# Mutating a nanobody against a Solirubrobacter KTSC domain

The surface covered by this nanobody lay on a KTSC domain-containing protein from Solirubrobacter, whose sequence here may represent just one domain. The site ran across short stretches of β-strand, took in two loops and reached the beginning of a helix. It offered a mixture of aliphatic, aromatic and charged side chains.

Target sequence: MTTSTTSTRELAHRRNDGLDIRLLWDAETDRVRVALHDAKTGEGFEVEVGPGERALDVFHHPFAYAAFRDAARKRSREYAGAA

Starting nanobody (VHH, 117 residues): DVQLVESGGGVVQPGGSLRLSCVASGYPVSDAIMGWYRQAPGKEREKVAHILPNGGTDYADSAKGRFTISRDESKNTVYLQMNSLRPEDTAAYYCRALGLDYFRRYWGQGTLVTVSS

Predicted complex (target, then binder):
């Protein structure tokens, strides 16, 4: 996997009651994703913003979009390869 | 409606310079990730440079040290200053806007740069 932290740019960040939510853009792949970390449970997930989706909608509704993607709350390591 | 119009392309000798311009309408350039891409004949389109709303810039390795992306918000225009041009820089150059609200991509029609002796 060639995900490089040096090419990733944080476009927005919000924190709400233990949830840490970031909107990220990868300058090399031109992909946009939302990363959520829940400090209370130690769990998190990422949701890529797909064709036809509004990035701010995903950023504000990460759980809904994760559920729509057959979301894995940390159980599917294969999701990192499905991008 | 968002429109991007590139200009400034032309024919130049190796070692020469050109400045490309991209005039945007319908979207403020300060609210988008603005970028330049290029496509040489028979090749895939590739990144050249980006400028973020906060002014941060990113460059492809082939452009670093020779090309500078900048913008003028009062004219809603993005520039690519290209110095020390080489024959391998010959390509159609495209301006792109990536809007931050919807991450919708808008492309110009391109301006041709030919570097030849």
């Amino acid at each position: 996997m060639t995900t490089s932290t040096t090419s990733t740019r944080e476009l927005a960040h919000r924190r709400n009651d233990g949830l840490d939510i970031r909107l990220l853009w990868d300058a090399e792949t031109d992909r946009v994703r939302v990363a959520l970390h829940d400090a209370k449970t130690g769990e998190g997930f990422e949701v890529e913003v797909g064709p036809g989706e509004r990035a701010l909608d995903v950023f504000h509704h990460p759980f809904a979009y994760a559920a729509f993607r057959d979301a894995a709350r940390k159980r599917s390591r294969e999701y990192a390869g499905a991008a | 409606d968002v429109q991007l119009v590139e200009s400034g392309g032309g024919v130049v000798q190796p070692g020469g310079s050109l400045r490309l311009s991209c005039v945007a309408s319908g979207y403020p350039v300060s609210d988008a990730i603005m970028g330049w891409y290029r496509q040489a004949p028979g090749k895939e389109r590739e990144k050249v440079a980006h400028i973020l709303p906060n002014g941060g810039t990113d460059y492809a390795d082939s452009a670093k040290g020779r090309f500078t992306i900048s913008r003028d918000e009062s004219k809603n225009t993005v520039y690519l200053q290209m110095n020390s041009l080489r024959p391998e820089d010959t390509a159609a150059y495209y301006c792109r806007a990536l809007g931050l609200d919807y991450f919708r991509r808008y492309w110009g029609q391109g301006t041709l740069v030919t570097v030849s002796s």

Residues were numbered sequentially along each chain, without an antibody numbering scheme. On the target, the site comprised strand residues R9 to L11, W25 and D30 to V32, loop residues A27, E28 and V49 to R54, and the helical A55.

Every structure and every effect on binding described here was computed, and none was measured. At each step a script made one mutation in the incumbent, the best design so far, and the variant was compared with that incumbent. The starting nanobody could not be placed on the target with confidence.

## Step 1: H50M

Changing the binder's H50, in CDR2, to methionine was predicted to destabilize the complex. The mutation exchanged a flat ring capable of hydrogen bonding for a flexible, nonpolar chain. Neither version had a dependable binding geometry, so the loss could not be traced to a contact. The starting design remained the incumbent.

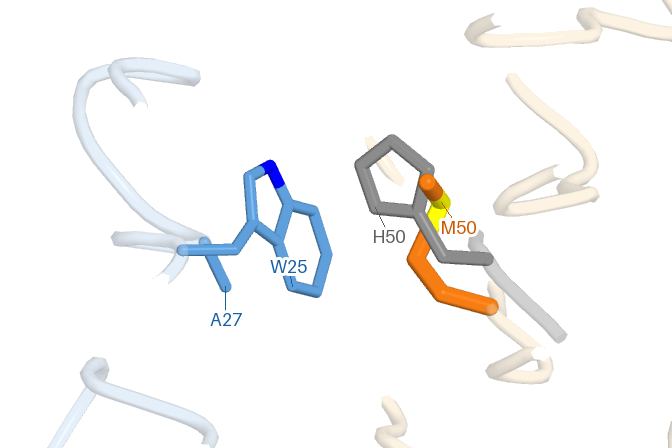
H50M beside target W25 and A27, with the old side chain in gray, the new one in orange and target residues in blue. The close-ups each come from a single predicted structure, whose polar contacts are dashed; the text follows the consensus of the predictions, so the two can differ.

## Step 2: R96V

R96V, at the base of the binder's CDR3, was predicted to make the complex less stable. Valine removed both the positive charge and the long reach of arginine. Either might have mattered, but the nanobody's placement was uncertain before and after, and no target partner could be assigned. R96 was kept.

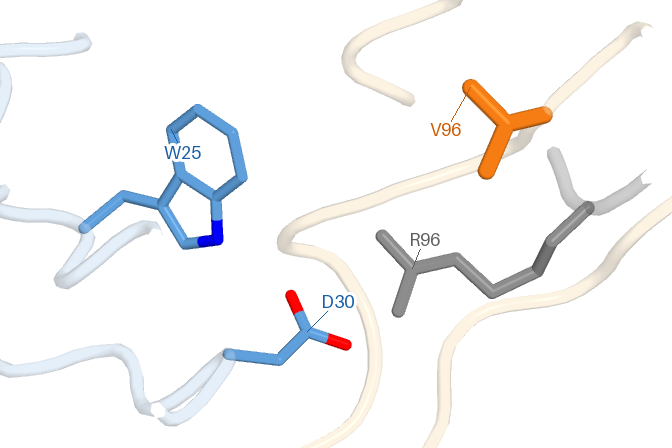
The binder's R96V mutation, shown with target W25 and D30.

## Step 3: L100V

The prediction for L100V, in the middle of the binder's CDR3, was a destabilized complex. Valine preserved the hydrophobic character of leucine but was one carbon shorter and branched closer to the backbone. The result hinted that length or shape counted here, although neither model was reliable enough to show why. Leucine stayed.

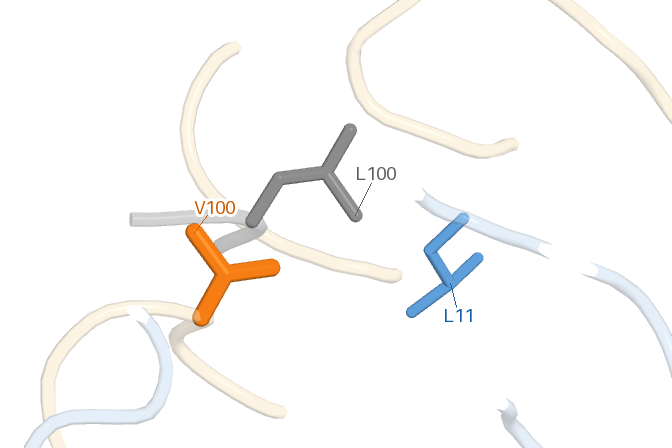
L100V on the binder, with target L11.

## Step 4: R96N

Asparagine in place of the binder's CDR3 residue R96 was predicted to destabilize the complex. Unlike valine it could form side-chain hydrogen bonds, yet it too was short and uncharged. Together, the two mutations suggested that polarity alone could not replace arginine's charge or length. With the binding geometry still unresolved, that remained an inference, and the incumbent was unchanged.

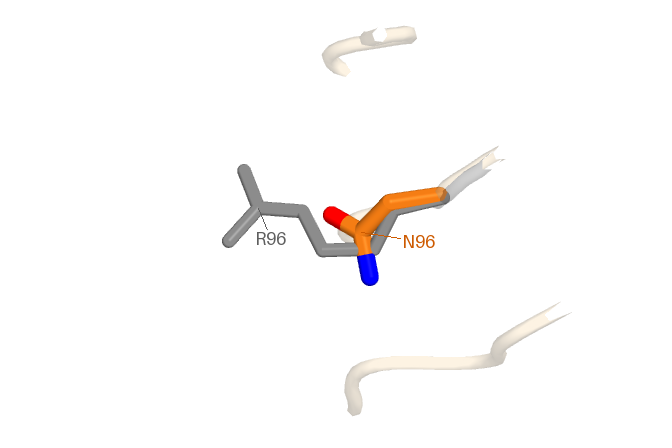
R96N, with the old binder laid onto the new pose and no target residue near enough to draw.

## Step 5: L98N

L98N, in the binder's CDR3, was predicted to leave the stability of the complex about the same. It replaced a hydrophobic side chain with a polar one of similar size. Since neither design settled convincingly on the target, the tie said little about what the position would need in a formed interface. The mutation was not carried forward.

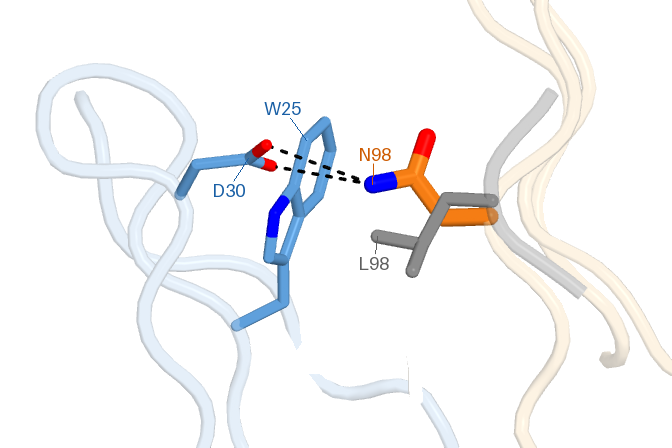
The binder's L98N mutation alongside target W25 and D30.

## Step 6: D58V

Replacing D58 in the binder's CDR2 with valine was predicted to stabilize the complex. The aspartate design had lacked a trustworthy placement, whereas the variant had one, with V58 resting against target R9.

An acid might have seemed the natural neighbor for an arginine. However, arginine also has a hydrocarbon stem against which a small nonpolar group can pack, and valine avoids the cost of stripping water from a carboxylate. Either effect could have contributed. The D58V design became the incumbent.

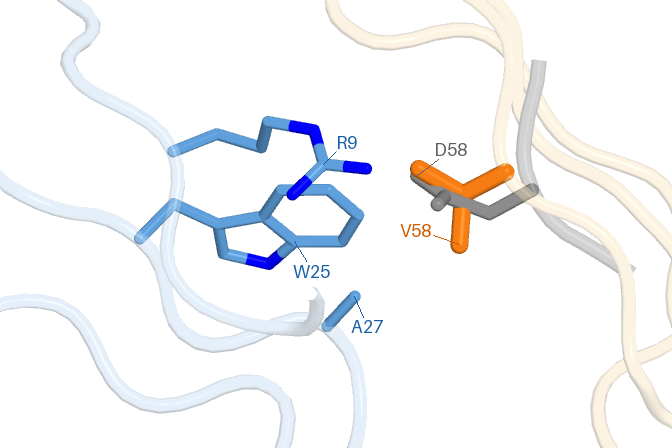
D58V on the binder, with target R9, W25 and A27.

## Step 7: V58I

Extending the binder's new V58 to isoleucine was predicted to destabilize the complex. Valine had lain against target R9, but with isoleucine the model no longer located the nanobody reliably. The two side chains differ by only one methylene group, so hydrophobicity alone was apparently not enough, and the space near R9 may have been tight. V58 was retained.

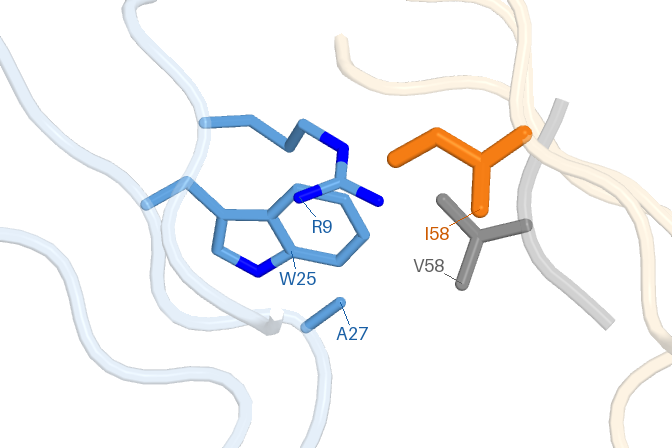
The binder's V58I mutation among target R9, W25 and A27.

## Step 8: D101E

Predicted stability was essentially unchanged by D101E, in the binder's CDR3. Aspartate had only grazed target L56. The longer glutamate formed a salt bridge and a backbone hydrogen bond with target R54, and elsewhere the binder's K47 came to rest on target A27.

These added contacts brought no net benefit. One possible reason was that an exposed ion pair barely repaid the cost of displacing water and restraining two flexible side chains. The incumbent kept D101.

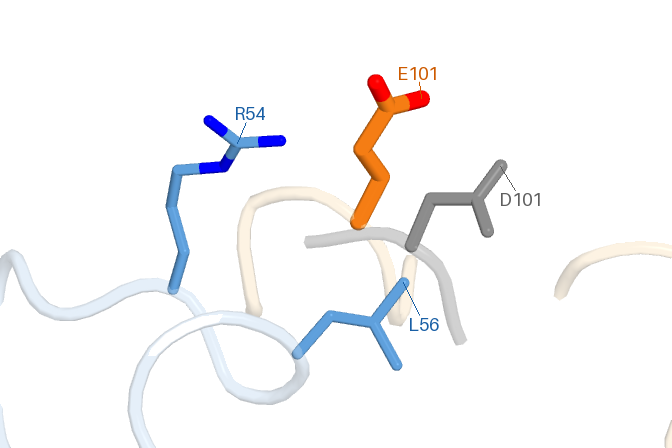
D101E on the binder, shown with target R54 and L56.

## Step 9: F103N

With F103N, further along the binder's CDR3, the complex was predicted to become more stable. Phenylalanine had made nonpolar contact with target V32 and V49. Asparagine gave up V32, stayed against V49 and formed hydrogen bonds to the backbone of target V49 and G50.

Loops often expose peptide groups that lack partners within their own chain. A small amide can satisfy these while a phenyl ring cannot, which plausibly outweighed the smaller hydrophobic surface. F103N joined D58V in the incumbent.

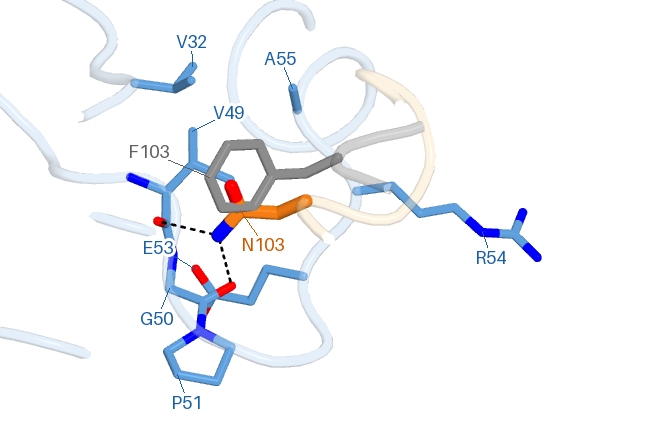
The binder's F103N mutation with target V32, V49, G50, P51, E53, R54 and A55.

## Step 10: I33P

I33P, in the binder's CDR1, was predicted to destabilize the complex severely. Isoleucine had nestled against target L11 and W25, a hydrophobic patch on the strands. With proline, no dependable placement remained. Proline has less reach, lacks a backbone NH and restricts the chain's angles, so it may have spoiled both the fit to that patch and the local structure of the nanobody. The mutation was discarded.

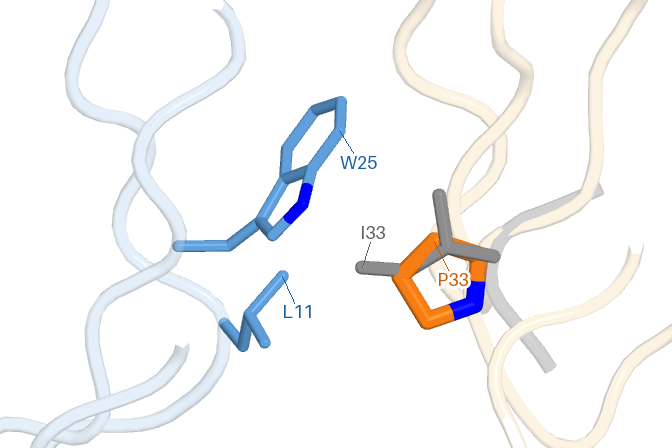
I33P with target L11 and W25, the variant laid onto the earlier design's pose.

## Step 11: L100N

A large predicted destabilization followed the change of the binder's CDR3 residue L100 to asparagine. Leucine had packed against target L11, while its backbone shared a hydrogen bond with the backbone of target A55. Asparagine made neither contact and merely brushed target L56.

The rest of the interface shifted too. The binder's L52 left target L11, and N103 lost its hydrogen bond to target V49. The binder's Y102 moved from target R54 to L11 and L23, and V58 picked up target A27, but these new contacts did not compensate. Taken with L100V, the result suggested that the position needed both the length and the nonpolar character of leucine. The incumbent held.

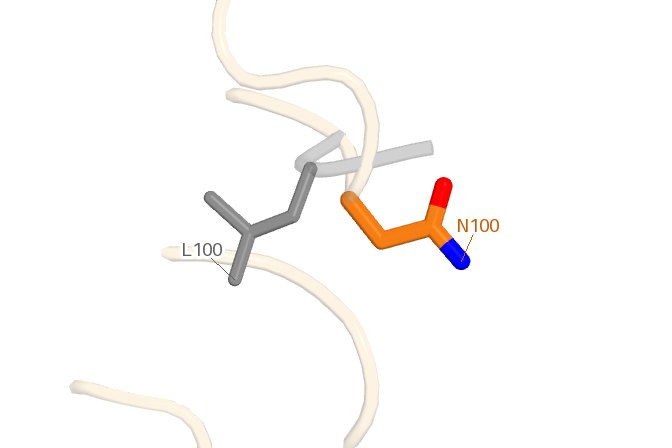
L100N, with the old binder laid onto the new pose and no target residue within drawing range.

## Step 12: L98G

Cutting the binder's L98 back to glycine was predicted to destabilize the complex greatly. This CDR3 leucine had made only glancing contact with target W25, D30 and V32, yet without it the nanobody's position became uncertain.

Such light contacts did not explain so large a loss. Glycine may have made the loop too flexible to present its neighboring residues properly. That reading also allowed for the neutral result with asparagine, although L98N had been tested in a design that was already poorly placed. L98 stayed.

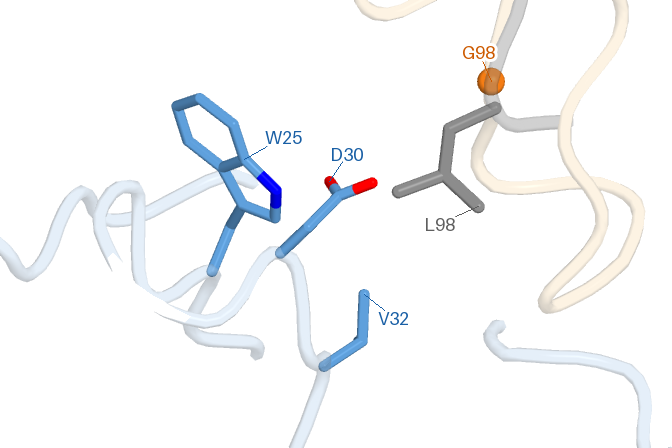
L98G on the binder, with target W25, D30 and V32.

## Step 13: Y102D

Y102D, in the binder's CDR3, was predicted to stabilize the complex. Tyrosine had leaned on target R54, whereas aspartate sat with its backbone hydrogen-bonded to the backbone of target G52. Two neighbors in the binder also gained contacts: D101 formed a salt bridge with target R54, and L100 packed against target A55.

The new bond at position 102 did not involve the carboxylate. Removing the bulky ring may instead have let CDR3 lie closer to the target loop and freed R54 to pair with D101. The incumbent now carried D58V, F103N and Y102D.

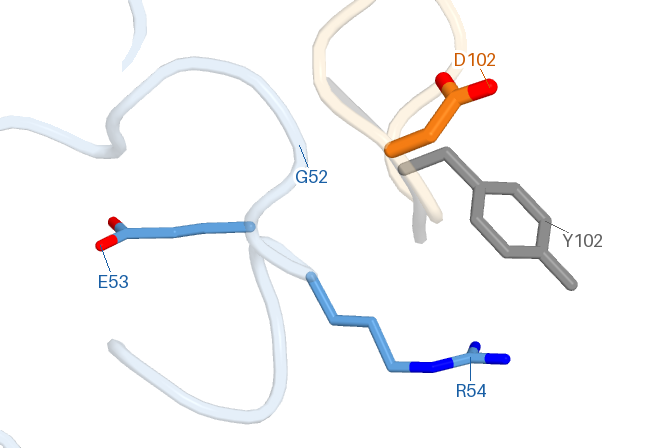
The binder's Y102D mutation beside target G52, E53 and R54.

## Step 14: I33W

Tryptophan at the binder's CDR1 position 33 was predicted to be strongly destabilizing. Isoleucine had fitted against target L11 and W25, and the variant could not be positioned with any certainty. Although tryptophan offered more nonpolar surface, its rigid double ring was probably too large for the space. The losses with both proline and tryptophan pointed to a need for a particular shape, and I33 was kept.

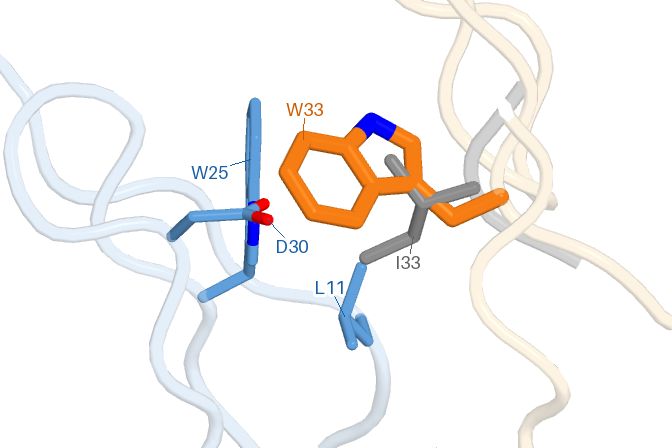
I33W with target L11, W25 and D30, the variant laid onto the earlier design's pose.

## Step 15: I33P

I33P, this time made in the incumbent that carried Y102D, was predicted to destabilize the complex sharply. As before, the binder's isoleucine had contacted target L11 and W25, and the proline variant had no reliable binding geometry. The added CDR3 contacts evidently could not make up for the change in CDR1. The incumbent stood.

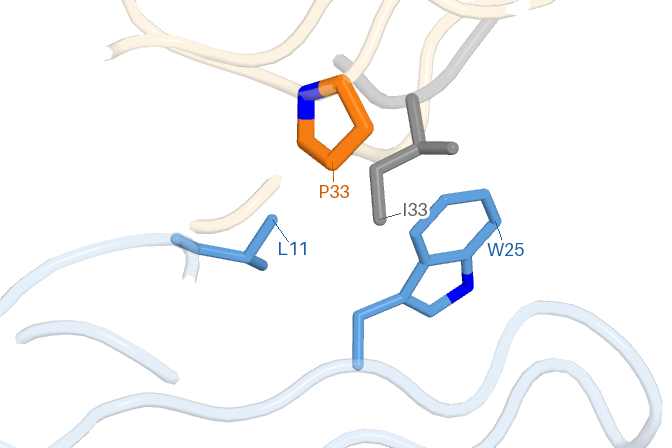
I33P on the binder, shown with target L11 and W25.

## Step 16: G99V

Giving the binder's CDR3 residue G99 a valine side chain was predicted to stabilize the complex. Neither residue touched the target consistently, so contacts did not account for the gain. Valine permits far fewer backbone conformations than glycine and may have helped hold the adjacent L100 in place. The mutation was adopted.

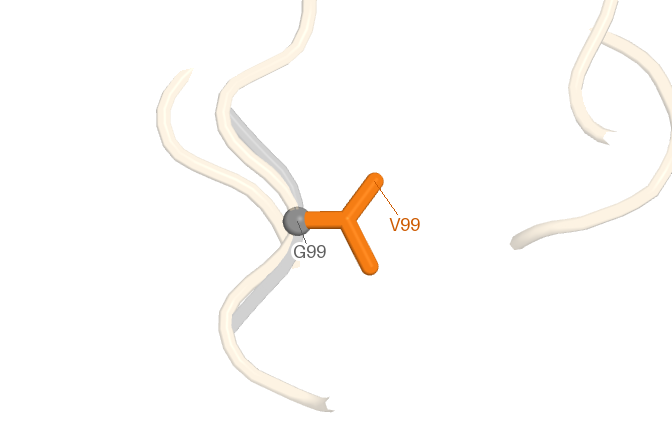
The binder's G99V mutation, with no target residue close enough to be drawn.

## The resulting design

The best design overall combined D58V, G99V, Y102D and F103N. It was predicted to form a far more stable complex than the starting nanobody, and its interface was modelled with confidence.

Final nanobody: DVQLVESGGGVVQPGGSLRLSCVASGYPVSDAIMGWYRQAPGKEREKVAHILPNGGTVYADSAKGRFTISRDESKNTVYLQMNSLRPEDTAAYYCRALVLDDNRRYWGQGTLVTVSS

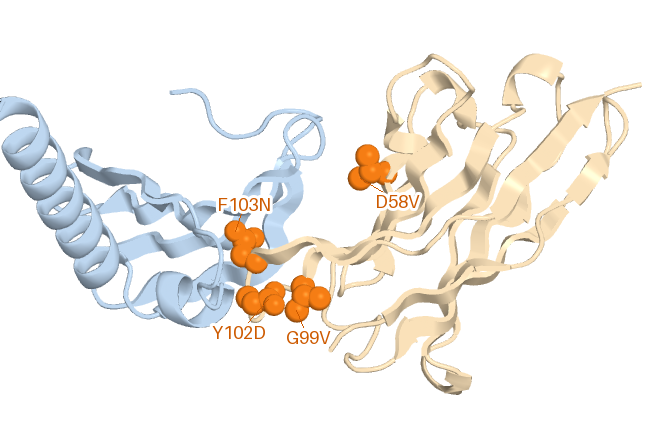
The whole final complex, with the target in pale blue, the binder in pale orange and the side chains that differ from the start as orange spheres.

## What the target wanted from a binder

On the target's strands, the predictions favored closely fitted packing around L11 and W25. The binder's I33 touched both, H50 lay against W25, and L52 contacted both along with target R9. L100 linked target L11 to A55, with which it also shared a backbone hydrogen bond. At binder position 58, next to target R9, valine was preferred over both aspartate and isoleucine.

Along the target loop from V49 to R54, the predictions favored small polar residues over aromatic rings. The binder's N103 bonded to the backbone of V49 and G50, and the backbone of D102 paired with that of G52. Complementary charges completed the interface: D101 met target R54, while R96 and R105 formed salt bridges with target D30, in keeping with the predicted losses on replacing R96. L52 and R105 were never mutated, so their roles rested on modelled contacts alone.

The predictions argued against proline or tryptophan at binder position 33, methionine at 50, short neutral residues at 96, a shorter or polar residue at 100, and glycine at 98 or 99. They favored preserving the aliphatic fit on the strands and offering hydrogen bonds to the target's loop backbone, from a CDR3 that was perhaps also less flexible.